Editing an antibody Fv against human PPT2

The target was human lysosomal thioesterase PPT2: SYKPVIVVHGLFDSSYSFRHLLEYINETHPGTVVTVLDLFDGRESLRPLWEQVQGFREAVVPIMAKAPQGVHLICYSQGGLVCRALLSVMDDHNVDSFISLSSPQMGQYGDTDYLKWLFPTSMRSNLYRICYSPWGQEFSICNYWHDPHHDDLYLNASSFLALINGERDHPNATVWRKNFLRVGHLVLIGGPDDGVITPWQSSFFGFYDANETVLEMEEQLVYLRDSFGLKTLLARGAIVRCPMAGISHTAWHSNRTLYETCIEPWLS

The starting binder was this antibody Fv: VH: QVQLVQSGAEVKKPGSSVKVSCKASGGTFSDYAISWVRQAPGQGLEYLGYIIPIFGTAKYNEKFKGRVTITADKSTSTAYMELSSLRSEDTAVYYCARGPGYDDFWEGYFDYWGQGTMVTVSS VL: DVVMTQSPLSLPVTLGQPASISCRSSQSLVYRDGNTYLYWFQQRPGQSPRRLIYKVSNRDSGVPDRFSGSGSGTDFTLKISRVEAEDVGVYYCMQGTHWPYTFGQGTKLEIK

In silico complex, binder last:
Amino acid sequence: SYKPVIVVHGLFDSSYSFRHLLEYINETHPGTVVTVLDLFDGRESLRPLWEQVQGFREAVVPIMAKAPQGVHLICYSQGGLVCRALLSVMDDHNVDSFISLSSPQMGQYGDTDYLKWLFPTSMRSNLYRICYSPWGQEFSICNYWHDPHHDDLYLNASSFLALINGERDHPNATVWRKNFLRVGHLVLIGGPDDGVITPWQSSFFGFYDANETVLEMEEQLVYLRDSFGLKTLLARGAIVRCPMAGISHTAWHSNRTLYETCIEPWLS
Amino acid sequence: QVQLVQSGAEVKKPGSSVKVSCKASGGTFSDYAISWVRQAPGQGLEYLGYIIPIFGTAKYNEKFKGRVTITADKSTSTAYMELSSLRSEDTAVYYCARGPGYDDFWEGYFDYWGQGTMVTVSS
Amino acid sequence: DVVMTQSPLSLPVTLGQPASISCRSSQSLVYRDGNTYLYWFQQRPGQSPRRLIYKVSNRDSGVPDRFSGSGSGTDFTLKISRVEAEDVGVYYCMQGTHWPYTFGQGTKLEIK
Repeated sequence: SYKPVIVVHGLFDSSYSFRHLLEYINETHPGTVVTVLDLFDGRESLRPLWEQVQGFREAVVPIMAKAPQGVHLICYSQGGLVCRALLSVMDDHNVDSFISLSSPQMGQYGDTDYLKWLFPTSMRSNLYRICYSPWGQEFSICNYWHDPHHDDLYLNASSFLALINGERDHPNATVWRKNFLRVGHLVLIGGPDDGVITPWQSSFFGFYDANETVLEMEEQLVYLRDSFGLKTLLARGAIVRCPMAGISHTAWHSNRTLYETCIEPWLS
Repeated sequence: QVQLVQSGAEVKKPGSSVKVSCKASGGTFSDYAISWVRQAPGQGLEYLGYIIPIFGTAKYNEKFKGRVTITADKSTSTAYMELSSLRSEDTAVYYCARGPGYDDFWEGYFDYWGQGTMVTVSS
Repeated sequence: DVVMTQSPLSLPVTLGQPASISCRSSQSLVYRDGNTYLYWFQQRPGQSPRRLIYKVSNRDSGVPDRFSGSGSGTDFTLKISRVEAEDVGVYYCMQGTHWPYTFGQGTKLEIK
């Protein structure tokens, strides 16, 4: 039989968004137990990411305990950051495939549709003023906001991303790396037509330098220093990169070709 | 010059709700957090919560556990605080205050306050 | 919740003399960015609070230079070098580092 699958949704999202993904899994892997976690829905997804990690941890423990052979995670958008932190803080997780579905793994530096709706003028050059404050860090989008023009503020103020990336010293960093390295495969999915994740290469651990030139994963200091295990995972052959053009941010979990190409092979 | 003008005093019965408004003028409403603070007669200041209008959501002091709702209307530059299931101990002056914003970075913490709204809860 | 404790709670002062108000927090107010989000407010009788000092020691525009703030970590002080009649009111410290943000009890300054 197939390993159970746990699905973690993104910002302003809910479990209903994954109905098509559930259908695809049922067709290709009949009998697979799939749990779409129904926590921090809608505006609750703006709560601090460490609070979300704690809540999701409590929900996954019984599922993992019932499946000693292992489980798979499919984590969408902001949910991919929740999942990565989860794998770092759990010394007893049994995750085989961690499937990161268009997640801002190295951060976000772009005017999202949400921000454009609220403010017609561009906000990305100024959002650091709110996000790198105690008040801003109480909201999830600020926990992974990464302004490449204010890297010193990011490094000092980030309550989440700079810590889980090992960009700021933390007493648990060695343990978090060890825990994350227990994963069997890291499957990175994203693409240039996403329209929300900025740069889209963040889904593959790429990000902007100070000139807004994208540096790929292997050019990132966190990779070169192996801060949380990316270099080790790549050397093991455990990192799968599956870029796909033509898919908008809201369509990753409802595109059959994407599922068959990038997700299905990893659901043993 | 930034001004925060609040709605007028209200007298309410226990169990009802009150909604206090806070209209900003002379500045950019959406750029700043708006905080709500209250002060019972003869007593100190107590923080209820704040909203960051860019995110369209608020953070609440857990002490008020689902009784307080804070919203913002960008089109009218007005923040609202609604307190439900009123009790006599909710009698207080309710203040709005401006928090941090992106064009007045860090120095904008509570730099402007509304005039206050007296809410009296009596039977 | 972080408890902010002010001392004294009542402060009678002779005009022209100095005044000093202490504020102590139950936890360090140093945020991870190195800033200390400690504020002082003045509330004159019948008025809304007015910010005097932000981030420990920075005086707001229009606040007389006889007001100064100092301190670090958990211990903070507001000083008035020469008390004037218009200084009568209640003074509050507030922390903005740890949610929920909290105020001290207030210190009532009166002229003898």

The site centred on Trp135 and Phe139, in a hydrophobic surface that included Leu46, Phe119, Ile130 and Pro134. Around it lay the charged Arg43, Arg47, Glu51, Arg129 and Glu138. The heavy chain's CDR-H2 and CDR-H3 covered much of this surface, while CDR-L1 reached from Pro134 to Ala157.

Binder residues carry H: or L: for the heavy or light chain, and target residues have no prefix. Numbering is sequential along each chain. All structures and binding effects here were computed and would need confirming by experiment. Each mutant was compared with its parent sequence, the best design at that point.

The first mutant changed H:aspartate 103 to serine and L:histidine 98 to arginine. With these in place, predicted binding was about the same. H:103, in CDR-H3, only grazed Arg129 with either side chain, and L:98, in CDR-L3, never settled against the target.

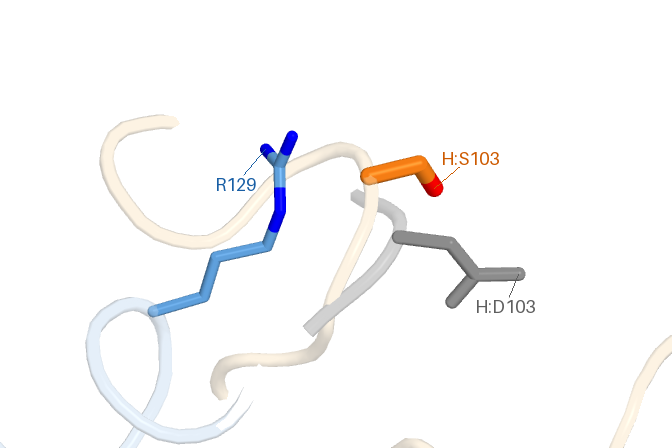
H:aspartate 103 to serine beside Arg129, with the old side chain gray, the new one orange and the target blue. Each close-up shows one of several predicted models, with close polar atoms joined by dashes; only those that persist from model to model count as bonds in the text.

H:serine 30 to threonine, H:tyrosine 102 to phenylalanine and H:aspartate 103 to serine together gave a worse predicted binder. H:Tyr102 in CDR-H3 had rested against Met123, Asn126, Arg129 and Ile130, with a backbone hydrogen bond to Arg129, whereas the phenylalanine merely brushed Ile130. That loss seemed the likeliest cause, since the other two positions offered little contact, but it was not tested alone.

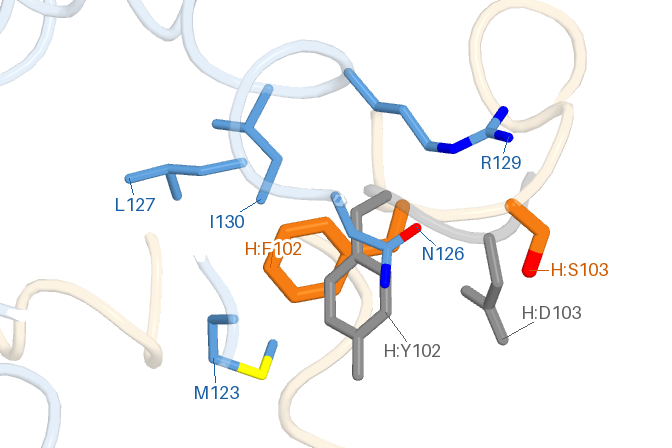
H:tyrosine 102 to phenylalanine and H:aspartate 103 to serine, with Met123, Asn126, Arg129 and Ile130.

Introduced together, H:tyrosine 50 to tryptophan, H:tyrosine 102 to methionine, L:tyrosine 31 to asparagine, L:arginine 32 to aspartate and L:tyrosine 37 to phenylalanine were a large setback for predicted binding. The original residues had spanned the site, touching Ile130, Pro134, Trp135, Phe139 and Ala157. The mutant could not be placed reliably on the target, so no particular edit could be blamed.

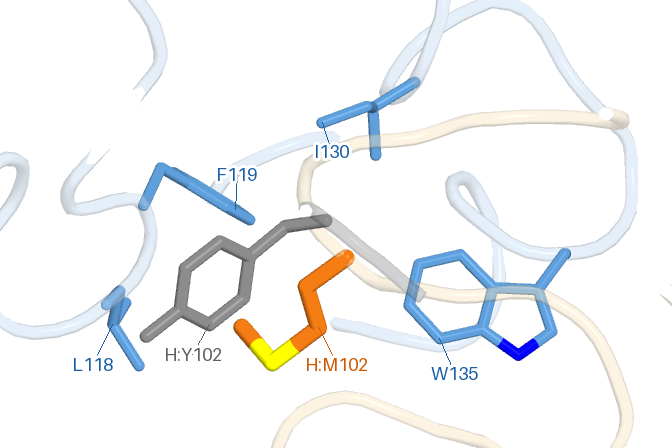
H:tyrosine 102 to methionine near Leu118, Phe119, Ile130 and Trp135, with the old binder overlaid on the new pose.

The next mutant combined H:threonine 57 to isoleucine, H:tyrosine 102 to phenylalanine, H:aspartate 103 to serine, H:phenylalanine 105 to tyrosine and L:tryptophan 99 to arginine. It was predicted to bind far more tightly and replaced the starting design as the parent sequence. The pose shifted, seating H:Phe102 among Phe119, Leu127, Ile130, Trp135 and Phe139, good surroundings for a nonpolar ring. In CDR-L3, L:Arg99 formed a salt bridge with Glu138, which the tryptophan had scarcely reached. H:Ser103 hydrogen bonded to Thr121, H:Ile57 kept Leu46 but lost Phe139, and H:Tyr105 gave up the contact with Arg129. The same edits at H:102 and H:103 had appeared in a losing mutant, so their value probably depended on the new pose.

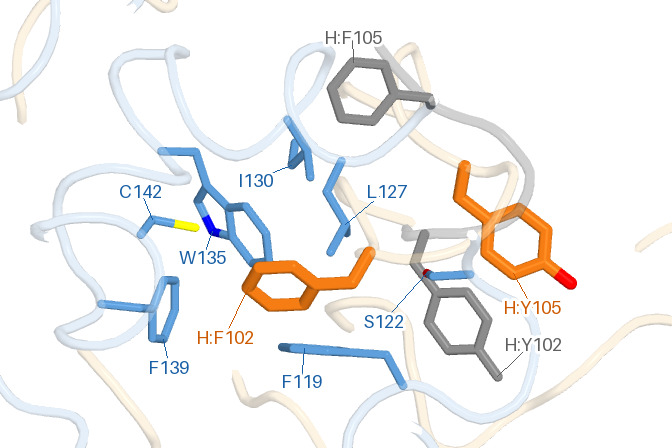
H:tyrosine 102 to phenylalanine and H:phenylalanine 105 to tyrosine, with Phe119, Ile130, Trp135 and Phe139 and the old binder overlaid on the new pose.

Set against this parent sequence, a mutant changing L:aspartate 33 to asparagine and L:glycine 34 to alanine was indistinguishable in computed binding. In CDR-L1, L:33 traded packing against Tyr132 for a hydrogen bond to its backbone, apparently an even exchange. L:34 made no lasting contact.

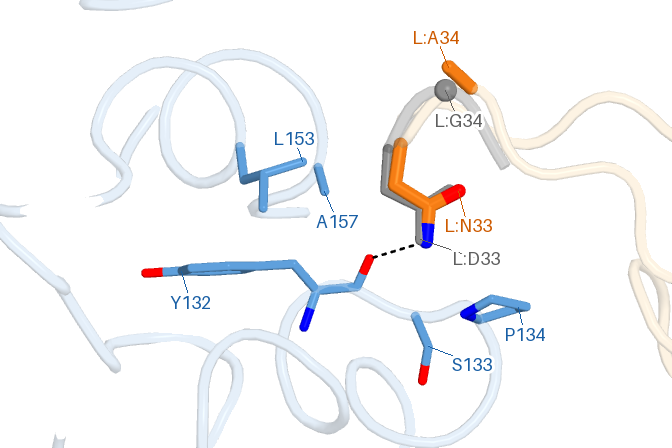
L:aspartate 33 to asparagine and L:glycine 34 to alanine, near Tyr132, Pro134 and Ala157.

With only H:tyrosine 50 to tryptophan in place, the binder was expected to bind about as well as before. This CDR-H2 tyrosine had touched Trp135 and hydrogen bonded to Glu138, while the indole leaned on Phe139. New contacts appeared at Pro120 and Thr121, but L:Arg99 lost its salt bridge, so gains and losses may have cancelled.

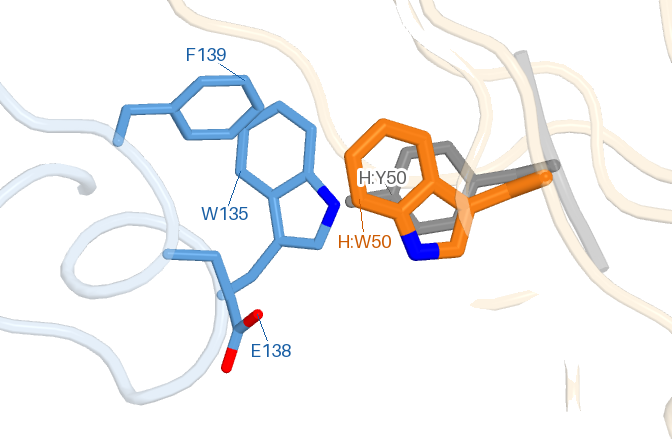
H:tyrosine 50 to tryptophan, with Trp135, Glu138 and Phe139.

H:lysine 59 to arginine gave essentially no change in predicted binding. The lysine, in CDR-H2, had hardly met Glu138, whereas the arginine bridged both Glu51 and Glu138. It also approached Arg47, whose like charge may have offset the attraction.

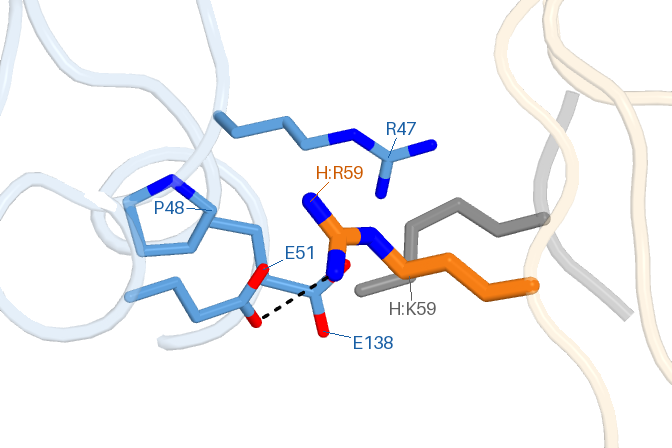
H:lysine 59 to arginine among Arg47, Glu51 and Glu138.

Introduced into CDR-H2, H:isoleucine 54 to methionine and H:isoleucine 57 to phenylalanine were neutral for modelled binding. H:54 exchanged a backbone hydrogen bond to Arg43 for contact with Trp117 and Leu118, and H:57 moved from Leu46 to Arg47 and Phe139. Both seemed to swap one adequate interaction for another.

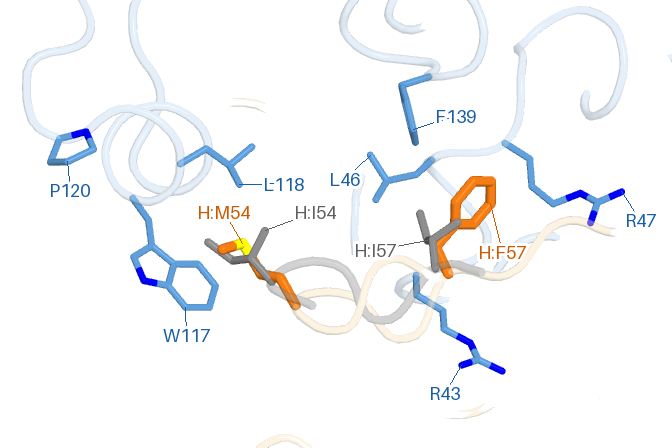
H:isoleucine 54 to methionine and H:isoleucine 57 to phenylalanine, with Arg43, Leu46, Arg47, Trp117, Leu118 and Phe139.

Another mutant changed H:aspartate 31 to tyrosine, H:tyrosine 50 to tryptophan, H:serine 103 to threonine and L:glycine 96 to serine. It was predicted to bind more tightly and became the parent sequence. In CDR-H1, where aspartate had skimmed Thr121, H:Tyr31 lay against Leu118 and Pro120 and hydrogen bonded to the Trp117 backbone. H:Trp50 now spanned both Trp135 and Phe139, and H:Lys59 gained a salt bridge to Glu138. H:Thr103 lost the bond to Thr121, while L:96 stayed marginal at Pro134. Broader aromatic packing was a plausible explanation, although the tryptophan alone had not been enough.

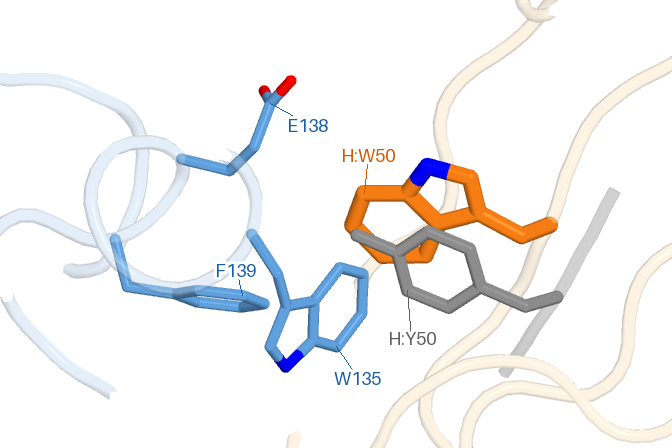
H:tyrosine 50 to tryptophan beside Trp135, Glu138 and Phe139.

A mutant with H:lysine 59 to arginine and L:arginine 59 to leucine was set against the new parent sequence, and its predicted binding was much the same. H:Arg59 again reached both glutamates while sitting near Arg47. L:Arg99 gained a salt bridge to Glu51 but lost a hydrogen bond to the Pro134 backbone. L:59, in CDR-L2, stayed out of the interface.

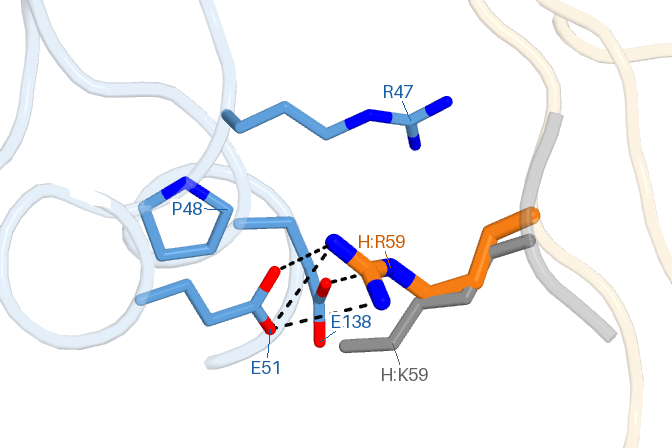
H:lysine 59 to arginine, with Arg47, Pro48, Glu51 and Glu138.

With H:isoleucine 54 to methionine and L:serine 96 to alanine in place, modelled binding stayed about level. H:Met54 replaced glancing contacts with packing against Trp117 and a backbone hydrogen bond to Arg43, and L:Ala96 still only brushed Pro134. The light chain lost hydrogen bonds to the backbones of Pro134 and Ala157, perhaps balancing the gain.

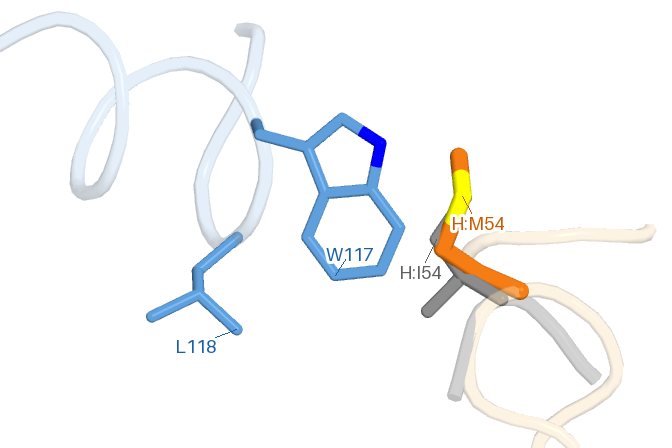
H:isoleucine 54 to methionine beside Trp117 and Leu118.

H:glycine 108 to tyrosine brought no real change in computed binding. Neither residue at this CDR-H3 position engaged the target, so the added ring apparently had nothing to work on.

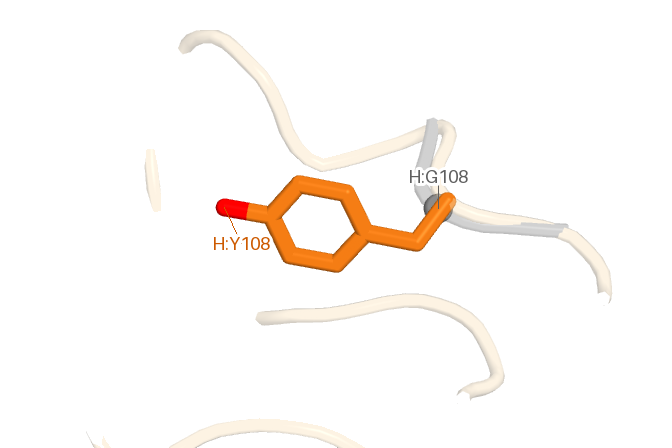
H:glycine 108 to tyrosine, with no target residue near enough to draw.

Introduced as a group, H:lysine 59 to arginine, L:glycine 34 to alanine and L:serine 96 to alanine were a slight improvement for predicted binding and were carried forward. H:Arg59 and L:Arg99 each paired with Glu51 and Glu138, the light chain lost its hydrogen bonds to Pro134 and Ala157, and neither alanine added a contact. The same salt bridges had appeared in a neutral mutant, so the contacts did not explain this small gain.

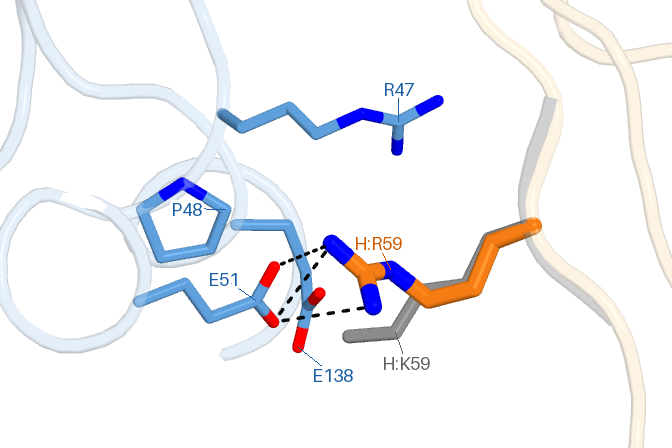
H:lysine 59 to arginine near Arg47, Glu51 and Glu138.

The mutant changing H:phenylalanine 102 to lysine was predicted to bind far less tightly than the parent sequence. The ring had nested among Phe119, Ile130, Trp135 and Phe139, whereas the lysine only skirted Thr121, Ser122 and Ile130. H:Ala33 and H:Trp50 also came off Trp135. This single edit suggested that the hydrophobic cluster would not accept a charge, and that the ring supported the packing around it.

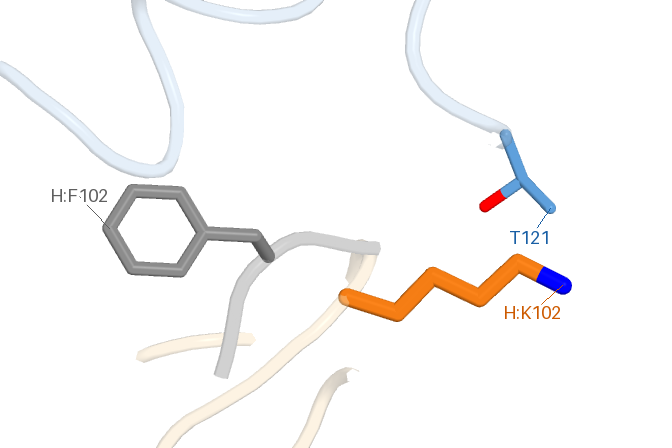
H:phenylalanine 102 to lysine near Thr121, with the old binder overlaid on the new pose.

The best design was therefore the parent sequence that had gained H:Arg59, L:Ala34 and L:Ala96, with a confidently modelled interface and far better predicted binding than the start: VH: QVQLVQSGAEVKKPGSSVKVSCKASGGTFSYYAISWVRQAPGQGLEYLGWIIPIFGIARYNEKFKGRVTITADKSTSTAYMELSSLRSEDTAVYYCARGPGFTDYWEGYFDYWGQGTMVTVSS VL: DVVMTQSPLSLPVTLGQPASISCRSSQSLVYRDANTYLYWFQQRPGQSPRRLIYKVSNRDSGVPDRFSGSGSGTDFTLKISRVEAEDVGVYYCMQATHRPYTFGQGTKLEIK

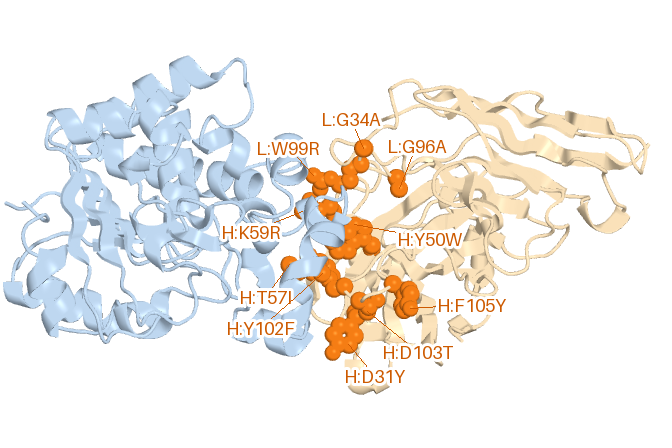
The final complex, with the target pale blue, the binder pale orange and side chains that differ from the start as orange spheres.

Overall, the predictions favored nonpolar, largely aromatic cover for Trp135 and Phe139. The clearest case was H:Phe102 in the shifted pose, supported by H:Trp50, H:Ile52, H:Phe55 and H:Trp106, with the smaller H:Ala33 and H:Pro100 against Trp135. Around that core, H:Ile57 covered Leu46, the CDR-H2 backbone bonded to Arg43 and Arg47, and L:Tyr31 and L:Tyr37 lay against Pro134. H:Tyr31 was retained, but its contacts did not persist in the final model. The favored designs met Glu51 and Glu138 with positive side chains at L:99 and H:59, although arginine at H:59 was no better than lysine when tried alone, and H:54 and H:57 tolerated other hydrophobic residues. The predictions argued against putting a charge at H:102 or replacing many contacting residues in CDR-L1 and the core at once, and gave no reward for bulk that did not reach the target.